Side-chain changes in a minibinder for the ATP synthase epsilon chain

The target is the ATP synthase epsilon chain from Gammaproteobacteria.

Target sequence: MKTINVTIVSAEKELYSGDVTFFAGTAVSGEIGVYHGHVPMLALLKPGQVRLTFADGKEDVFWISGGIVEVQPNQIIVLADSAERADALDEAAVEALREKTRKLWEDKEKGSFDVEQAKTELSIATSQLDAINRLKNLK

Starting minibinder: MIKYLIRLLKEAIEKDDPEGLREVRRKKDKFYRDVVENPGKYSKKERKKILLIKDLIEIILKKV

Predicted starting complex, target first:
Amino acid sequence: MKTINVTIVSAEKELYSGDVTFFAGTAVSGEIGVYHGHVPMLALLKPGQVRLTFADGKEDVFWISGGIVEVQPNQIIVLADSAERADALDEAAVEALREKTRKLWEDKEKGSFDVEQAKTELSIATSQLDAINRLKNLK
Amino acid sequence: MIKYLIRLLKEAIEKDDPEGLREVRRKKDKFYRDVVENPGKYSKKERKKILLIKDLIEIILKKV
Repeated sequence: MKTINVTIVSAEKELYSGDVTFFAGTAVSGEIGVYHGHVPMLALLKPGQVRLTFADGKEDVFWISGGIVEVQPNQIIVLADSAERADALDEAAVEALREKTRKLWEDKEKGSFDVEQAKTELSIATSQLDAINRLKNLK
Repeated sequence: MIKYLIRLLKEAIEKDDPEGLREVRRKKDKFYRDVVENPGKYSKKERKKILLIKDLIEIILKKV
């Protein structure tokens, strides 16, 4: 089975470097899936998960806040604003943040509330929970 | 600085902004020159990460 070299790097750290058989990511244009030999592509990523499938069929899950994915037939580079392995996310902390943001959104009639910031924070928290749940469902 | 560079690059790509791309290149080059010319300012681990990200930004800049 042919592989693709994937590098996932954020401003803070390198999260992954290695060979995979399949890459899935969350582009602003929609979900993307990449096997070896995919045509060249550059896309912007929005808050969401990156999923890697390895030669043995196992999967790993990462969360990214946003970034850029550059695809070549044998290479994928993800340059993320911030990113974490899904297994490093604190589910209780993420759920609490989502609930706090949701309550602030419900009180927005006060007029001083930044609606666009709240939408972004809620989207981020939701995407983190989705990545956590994906990882749980792999076993 | 690196988060700032990534954000500038994303914005320039999103807006199809050639001036923004040139600004990213200029700021990237200036920052990484500082890193190379001032070895005591950054740890070995920091320098390795910064140079990796510089290389990745260069790859992306060549595509746009």

All structures here are computer models, and every effect on binding is predicted from them rather than measured.

What happens when the starting binder takes Ile6Val + Ile59Val? It becomes far less likely to bind, by the model. Ile6, on the binder's first helix, rests against the target's Ala11, Leu79 and Ala80, while Ile59, on its third helix, meets target Ile77. With each shortened by a carbon, no reliable complex emerges. Lost hydrophobic packing is a plausible cause, though the step cannot separate the two mutations.

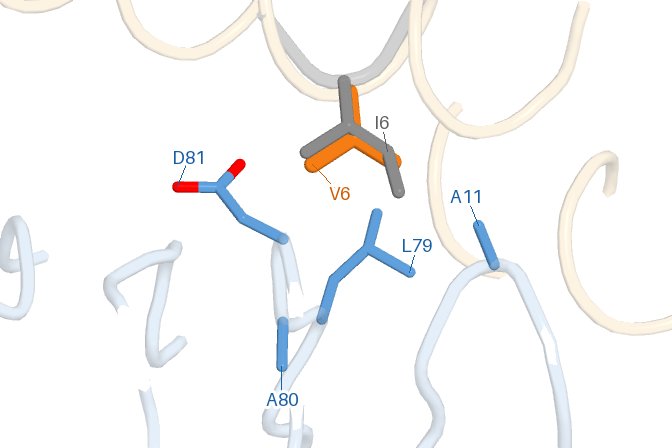
Binder Ile6Val, with the old side chain in gray, the new in orange, and target Ala11, Leu79, Ala80 and Asp81 in blue. The close-ups each come from a single predicted structure, whose polar contacts are dashed; the description keeps to bonds found in a majority of the models.

How does Arg7Lys, in the first helix, fare? The modelled interface is about as good as before, and the starting design stays. Arginine only grazes the target's Asp81, and lysine keeps the positive charge without making a lasting contact, so little seems to be at stake.

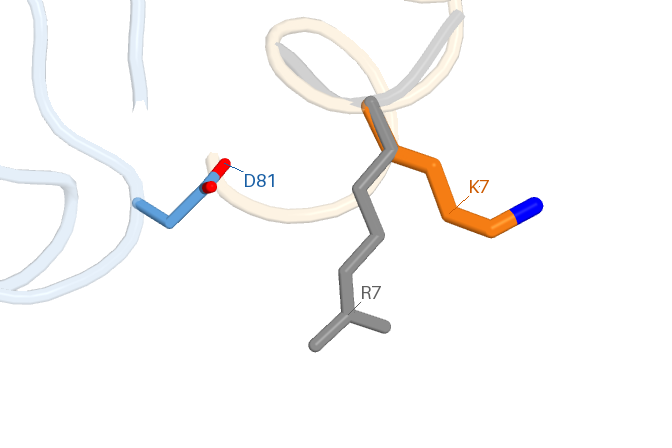
Binder Arg7Lys near target Asp81.

What does Ile60Val do in the third helix? The modelled interface deteriorates. Isoleucine reaches the target's Leu42, Ile68, Glu70 and Leu79, whereas valine keeps only Leu42. Both side chains are oily and branch close to the backbone, so the difference probably comes down to reach.

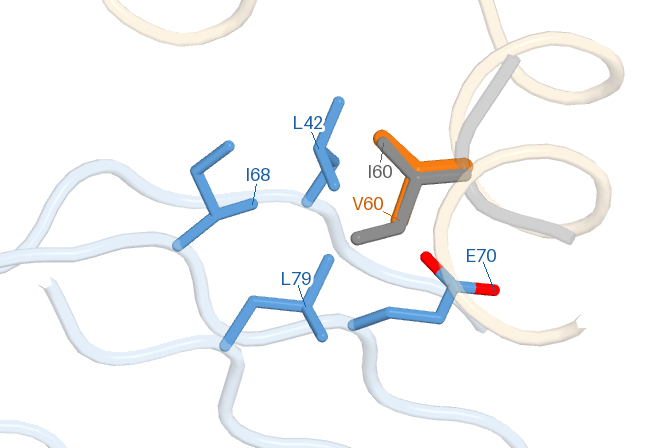
Binder Ile60Val with target Leu42, Ile68, Glu70 and Leu79.

Does Lys10Arg, in the first helix, change the prediction? Hardly at all, and it is not kept. Lysine lies along the target's Leu44, Gly67 and Ile68 and forms a salt bridge, a pairing of opposite charges, with Asp81. Arginine gives up Leu44 but preserves the rest, suggesting that either long, positive side chain can serve.

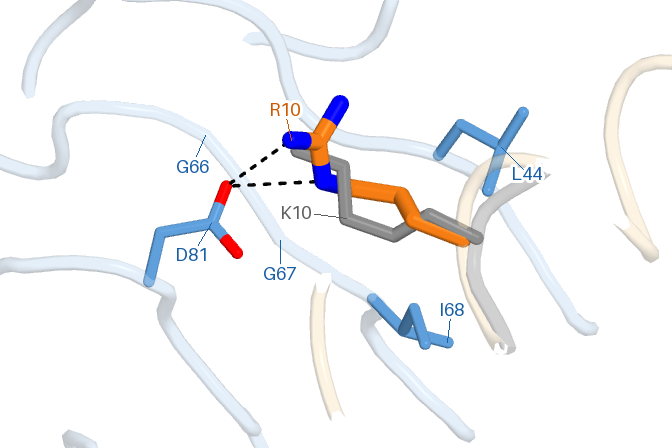
Binder Lys10Arg with target Leu44, Gly67, Ile68 and Asp81.

What about Glu14Asp, a turn further along the binder? By the model, the design is about as likely to bind, so glutamate stays. Both acids touch the target's Leu44, a contact that apparently tolerates the shorter chain.

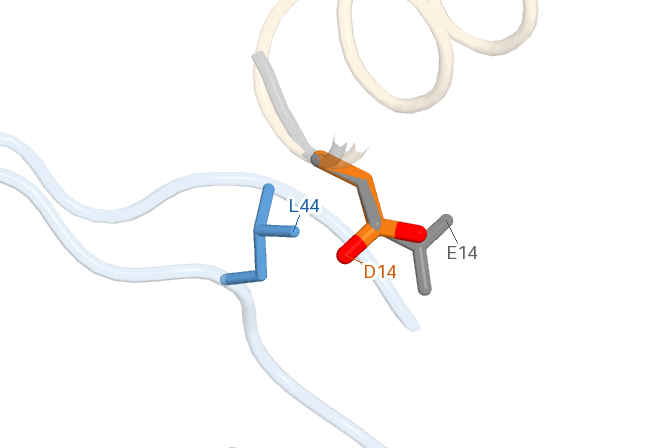
Binder Glu14Asp beside target Leu44.

How does the first helix respond to Ile6Tyr + Leu9Trp? The modelled interface deteriorates sharply. Ile6 had fitted against the target's Ala11, Leu79 and Ala80, and Leu9 against its Ile68, but the variant has no dependable placement. Two aromatic side chains may be too bulky where the helix lies close to the target, although either could be responsible.

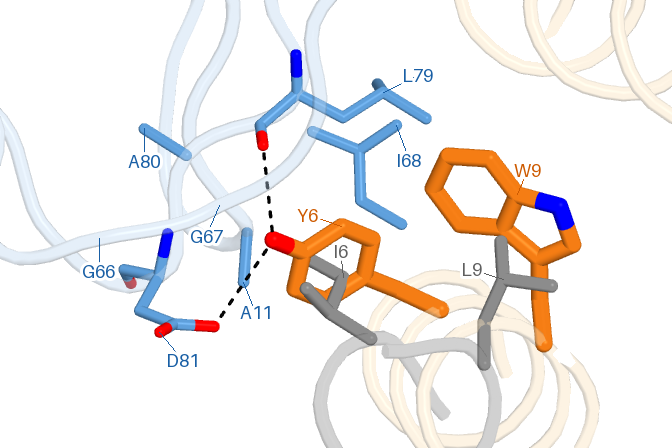
Binder Ile6Tyr + Leu9Trp with target Ala11, Ile68, Leu79 and Ala80.

And Leu9Phe + Ile13Gln? This pair is much less likely to bind, by the model. The binder's Leu9 and Ile13 share target Ile68, and Ile13 also covers target Leu42 and Leu44. After the change, the binder's position is uncertain. Glutamine would bring a polar amide onto an oily patch and phenylalanine a broad ring beside it, and either might spoil the fit.

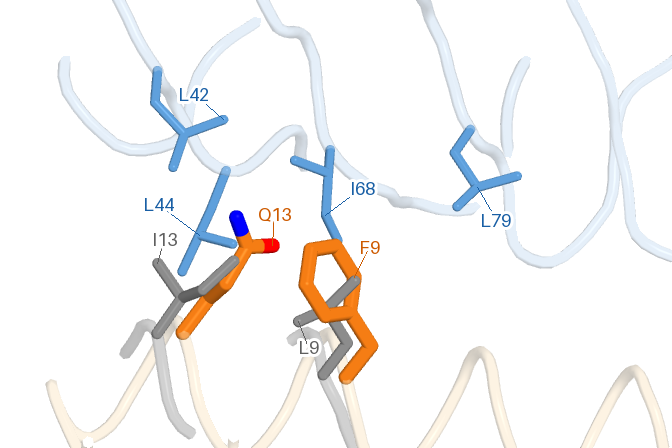
Binder Leu9Phe + Ile13Gln laid onto the earlier design's pose, with target Leu42, Leu44, Ile68 and Leu79.

Where does Lys3Phe + Ile6Leu lead? To a far poorer modelled interface, with no convincing docked arrangement. In the first helix, Lys3 had touched the target's Ala11 and formed a salt bridge with its Glu12, which phenylalanine cannot do. Leucine keeps the size of the binder's Ile6 but moves its branch point. Lost charge, altered shape or both could explain the result.

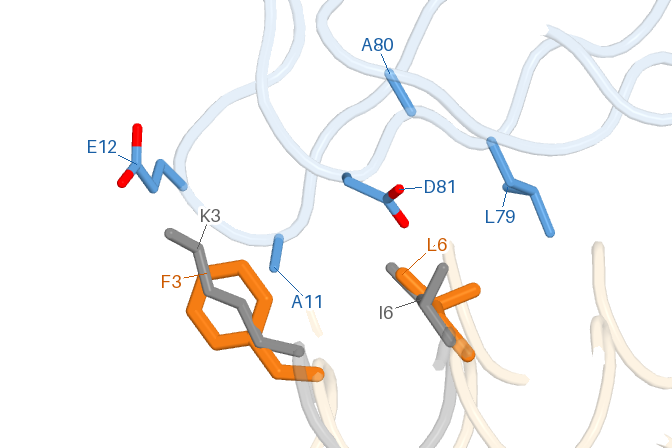
Binder Lys3Phe + Ile6Leu with target Ala11, Glu12, Leu79 and Ala80.

What comes of Ile2Glu + Lys49Leu? The modelled interface improves, and this becomes the best design so far. Near the start of the first helix, Glu2 touches target Ala11 just as isoleucine did. In the third helix, Lys49 had leaned on target Glu12 and hydrogen-bonded to the backbone of Ala11 and Glu12. Leucine gives up those bonds and lies against target Glu12 and Lys13. Charged residues have carbon stems that a leucine can cover, which may help here, but neither mutation is tested alone.

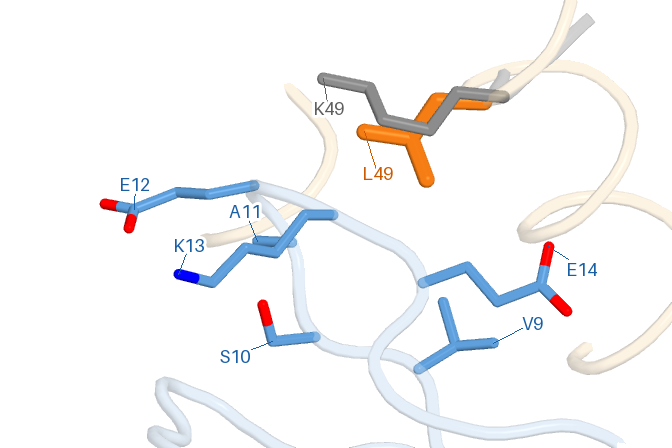
Binder Lys49Leu beside the target stretch from Val9 to Glu14.

With that pair in place, what does Lys63Ser do? The design is more likely to bind, by the model, and the serine is carried forward. At the end of the third helix, lysine had rested on the target's Glu70 without forming a salt bridge. Serine makes a hydrogen bond to that same residue. A short, well-placed hydroxyl seems to be worth more here than a flexible chain of opposite charge.

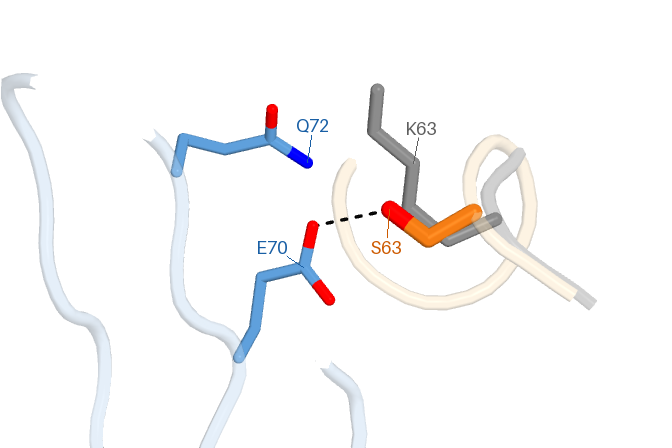
Binder Lys63Ser with target Glu70 and Gln72.

How does Lys10Trp compare with the best design so far? It is far less likely to bind, by the model. The lysine's contacts with target Leu44, Gly67, Ile68 and Asp81 disappear, and the binder docks differently, with tryptophan against target Lys119 and Leu122. The large neutral ring cannot make the salt bridge and may not fit where the slender lysine lay.

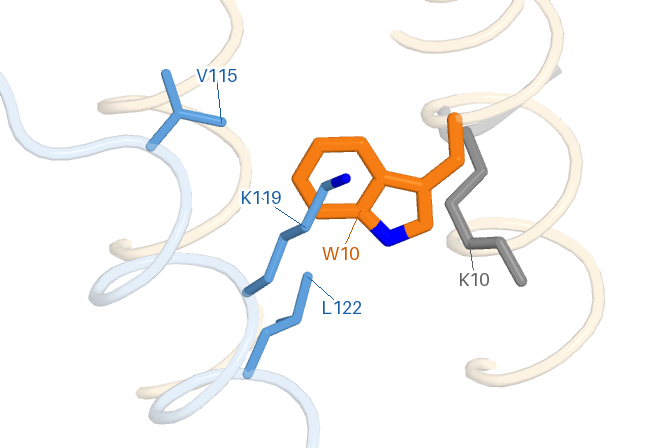
Lys10Trp, with the old binder laid onto the new pose beside target Val115, Lys119 and Leu122.

What follows from Ile6Ala + Lys10Ser? A large deterioration of the modelled interface. The binder again sits in a different place, with Ala6 on target Leu122 and Ser10 just brushing target Lys119. Together the mutations remove much of the bulk that met target Leu79 and the charge that paired with Asp81, probably leaving too little to favor the original site.

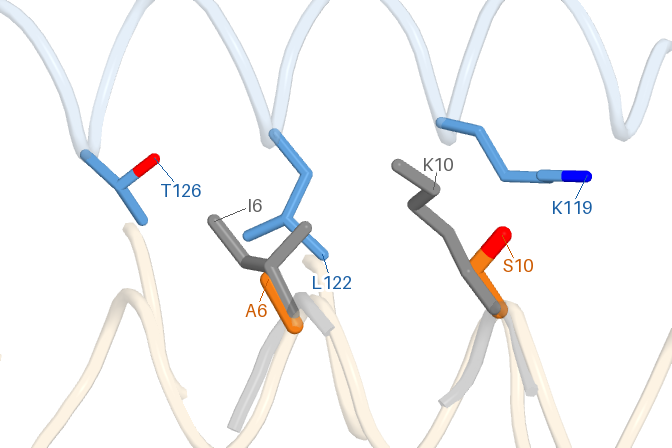
Ile6Ala + Lys10Ser, with the old binder laid onto the new pose beside target Lys119, Leu122 and Thr126.

What is the effect of Arg7Asn + Ile13Phe? Binding becomes much less likely, by the model, and no trustworthy placement is found. The binder's Arg7 had only skimmed target Asp81, whereas its Ile13 sat among target Leu42, Leu44 and Ile68. Crowding by the ring is one reasonable guess, but asparagine also suits helices poorly, and the step isolates neither.

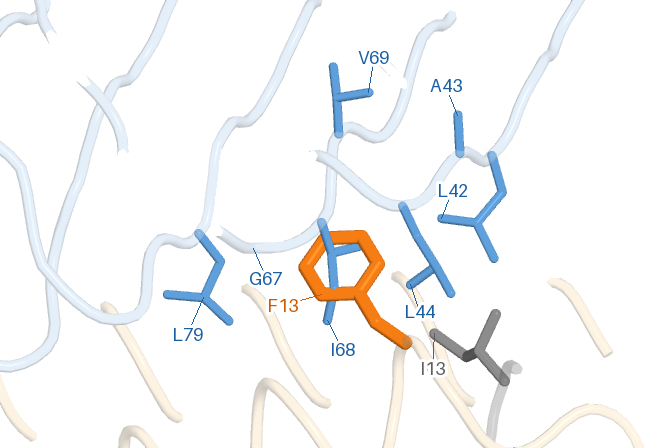
Binder Ile13Phe laid onto the earlier design's pose, with target residues including Leu42, Leu44 and Ile68.

What does Ile6Leu do on its own? The modelled interface deteriorates. Leucine keeps target Leu79 and Ala80, loses Ala11, and picks up Ile68 and Asp81. The binder's Lys3 also recovers the salt bridge to target Glu12 that it had at the start. These gains do not compensate, which suggests that the shape of isoleucine matters beyond its size and oiliness.

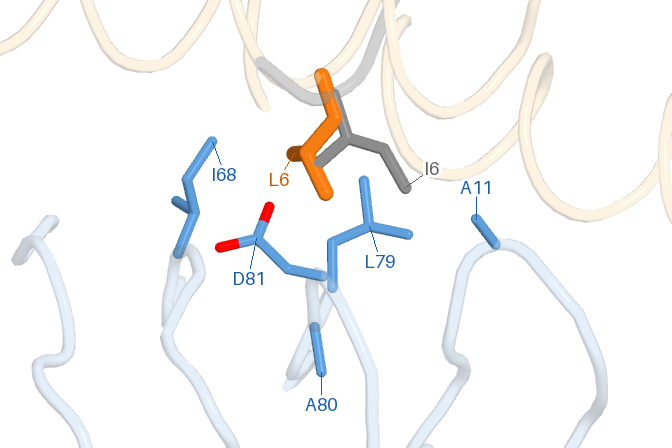
Binder Ile6Leu with target Ala11, Ile68, Leu79, Ala80 and Asp81.

How does Glu2Pro + Lys54Leu turn out? The modelled interface improves, and both mutations join the best design so far. The contacts do not explain why. Pro2 has only a glancing touch on target Ala11, where glutamate had rested, and the binder's Ile6 loses target Ala80. Position 54, in the third helix, has no lasting target contact before or after. Proline is often tolerated at the start of a helix and leucine favors helices, so an effect on the binder's own fold is possible.

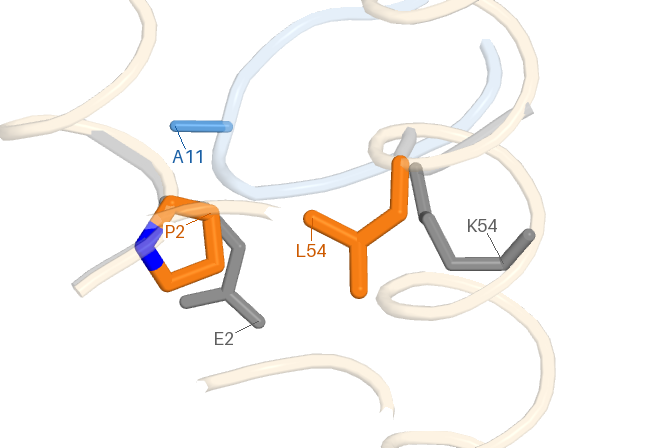
Binder Glu2Pro + Lys54Leu with target Ala11.

What if Leu9Trp is made alone? By the model, the design is far less likely to bind. Tryptophan keeps leucine's contact with target Ile68 and adds Leu79, but the binder shifts. Its Ile6 comes away from target Ala11 and Leu79, and its Ile60 from target Ile68. The ring appears to act as a wedge, gaining contact at the expense of packing on both helices.

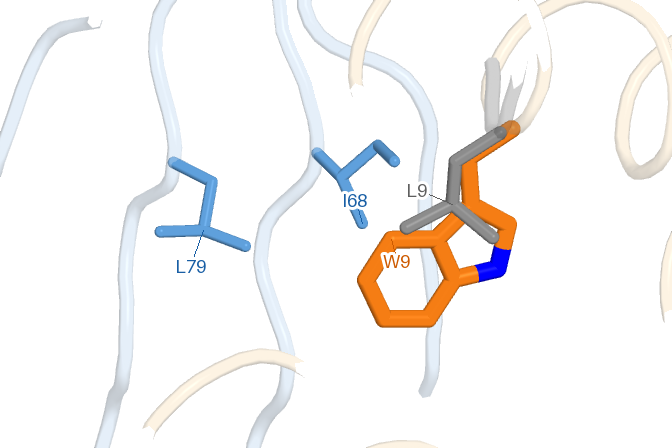
Binder Leu9Trp with target Ile68 and Leu79.

How does the third helix take Leu56Arg? The modelled interface deteriorates. Leucine spans the target's Val9 and Ile77, while arginine retains only Ile77. Elsewhere, the binder's Ile6 regains target Ala80, but its Ser63 loses the hydrogen bond to target Glu70. A long charged side chain is probably a poor cover for these oily strand residues.

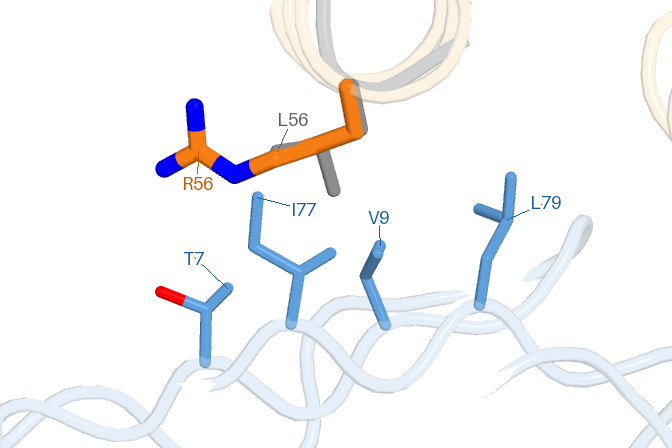
Binder Leu56Arg with target Thr7, Val9, Ile77 and Leu79.

What happens with Asp34Glu + Lys62Glu, in the second and third helices? The design becomes much less likely to bind, by the model. Neither position holds a contact with the target before or after, so the contacts offer no explanation. Reversing the charge at 62 or lengthening the acid at 34 might disturb the binder itself, but that is speculation.

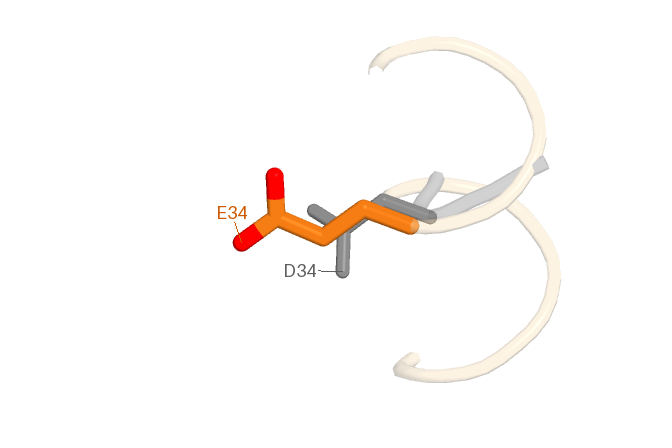
Binder Asp34Glu, with no target residue close enough to be drawn.

And Leu9Tyr + Lys10Ala? The modelled interface deteriorates greatly. Both new side chains touch target Ile68, but alanine lacks the lysine's salt bridge to target Asp81 and its contacts with Leu44 and Gly67. The binder shifts, and its Ile60 parts from target Ile68. Added bulk at 9 and lost length and charge at 10 may both contribute.

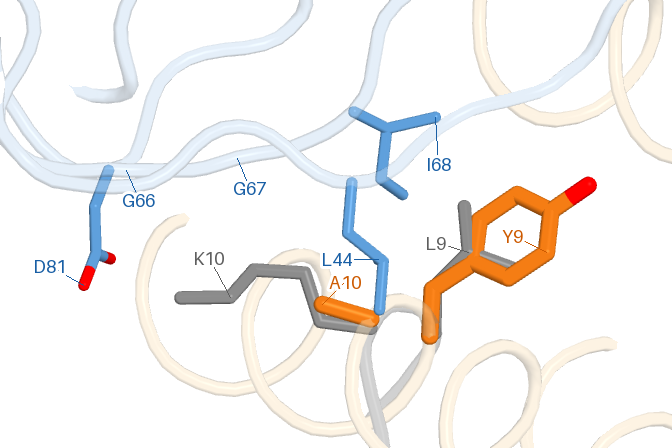
Binder Leu9Tyr + Lys10Ala with target Leu44, Gly67, Ile68 and Asp81.

The best design overall differs from the start by Ile2Pro + Lys49Leu + Lys54Leu + Lys63Ser. By the model, it is far more likely to bind than the starting design, and its interface is predicted with confidence.

Final minibinder: MPKYLIRLLKEAIEKDDPEGLREVRRKKDKFYRDVVENPGKYSKKERKLILLILDLIEIILKSV

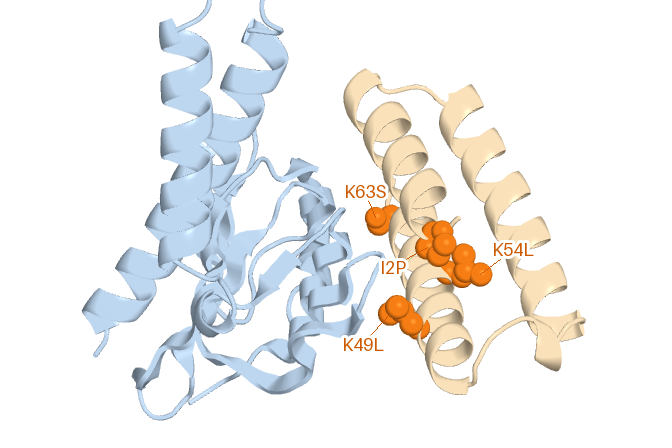
The whole final complex, with the target in pale blue, the binder in pale orange and the side chains that differ from the start as orange spheres.

The predictions favor a binder that lays two helices across the target's hydrophobic strands, using branched, nonaromatic side chains. On the first helix, Ile6 meets target Ala11 and Leu79, Leu9 meets Ile68, and Ile13 covers Leu42, Leu44 and Ile68. On the third, Leu52, Ile53, Leu56, Ile57, Ile59 and Ile60 spread over a patch that includes target Val9, Ile68, Ile77 and Leu79. Single mutations favor isoleucine over leucine at 6, leucine over tryptophan at 9, leucine over arginine at 56, and isoleucine over valine at 60.

Around that core, the models favor lysine or arginine at binder position 10 to pair with target Asp81, and serine at 63 to hydrogen-bond with target Glu70. The best design also pairs its Lys3 with target Glu12 and lays Leu49 against target Glu12 and Lys13, although Leu49, like Pro2 and Leu54, is supported only as part of a pair. Binder positions 7 and 14 tolerate similar side chains. The predictions argue against aromatic rings on the contact face of the first helix, shortening the core isoleucines or putting charge on the oily patch, and they warn against assuming that positions away from the target are free to change.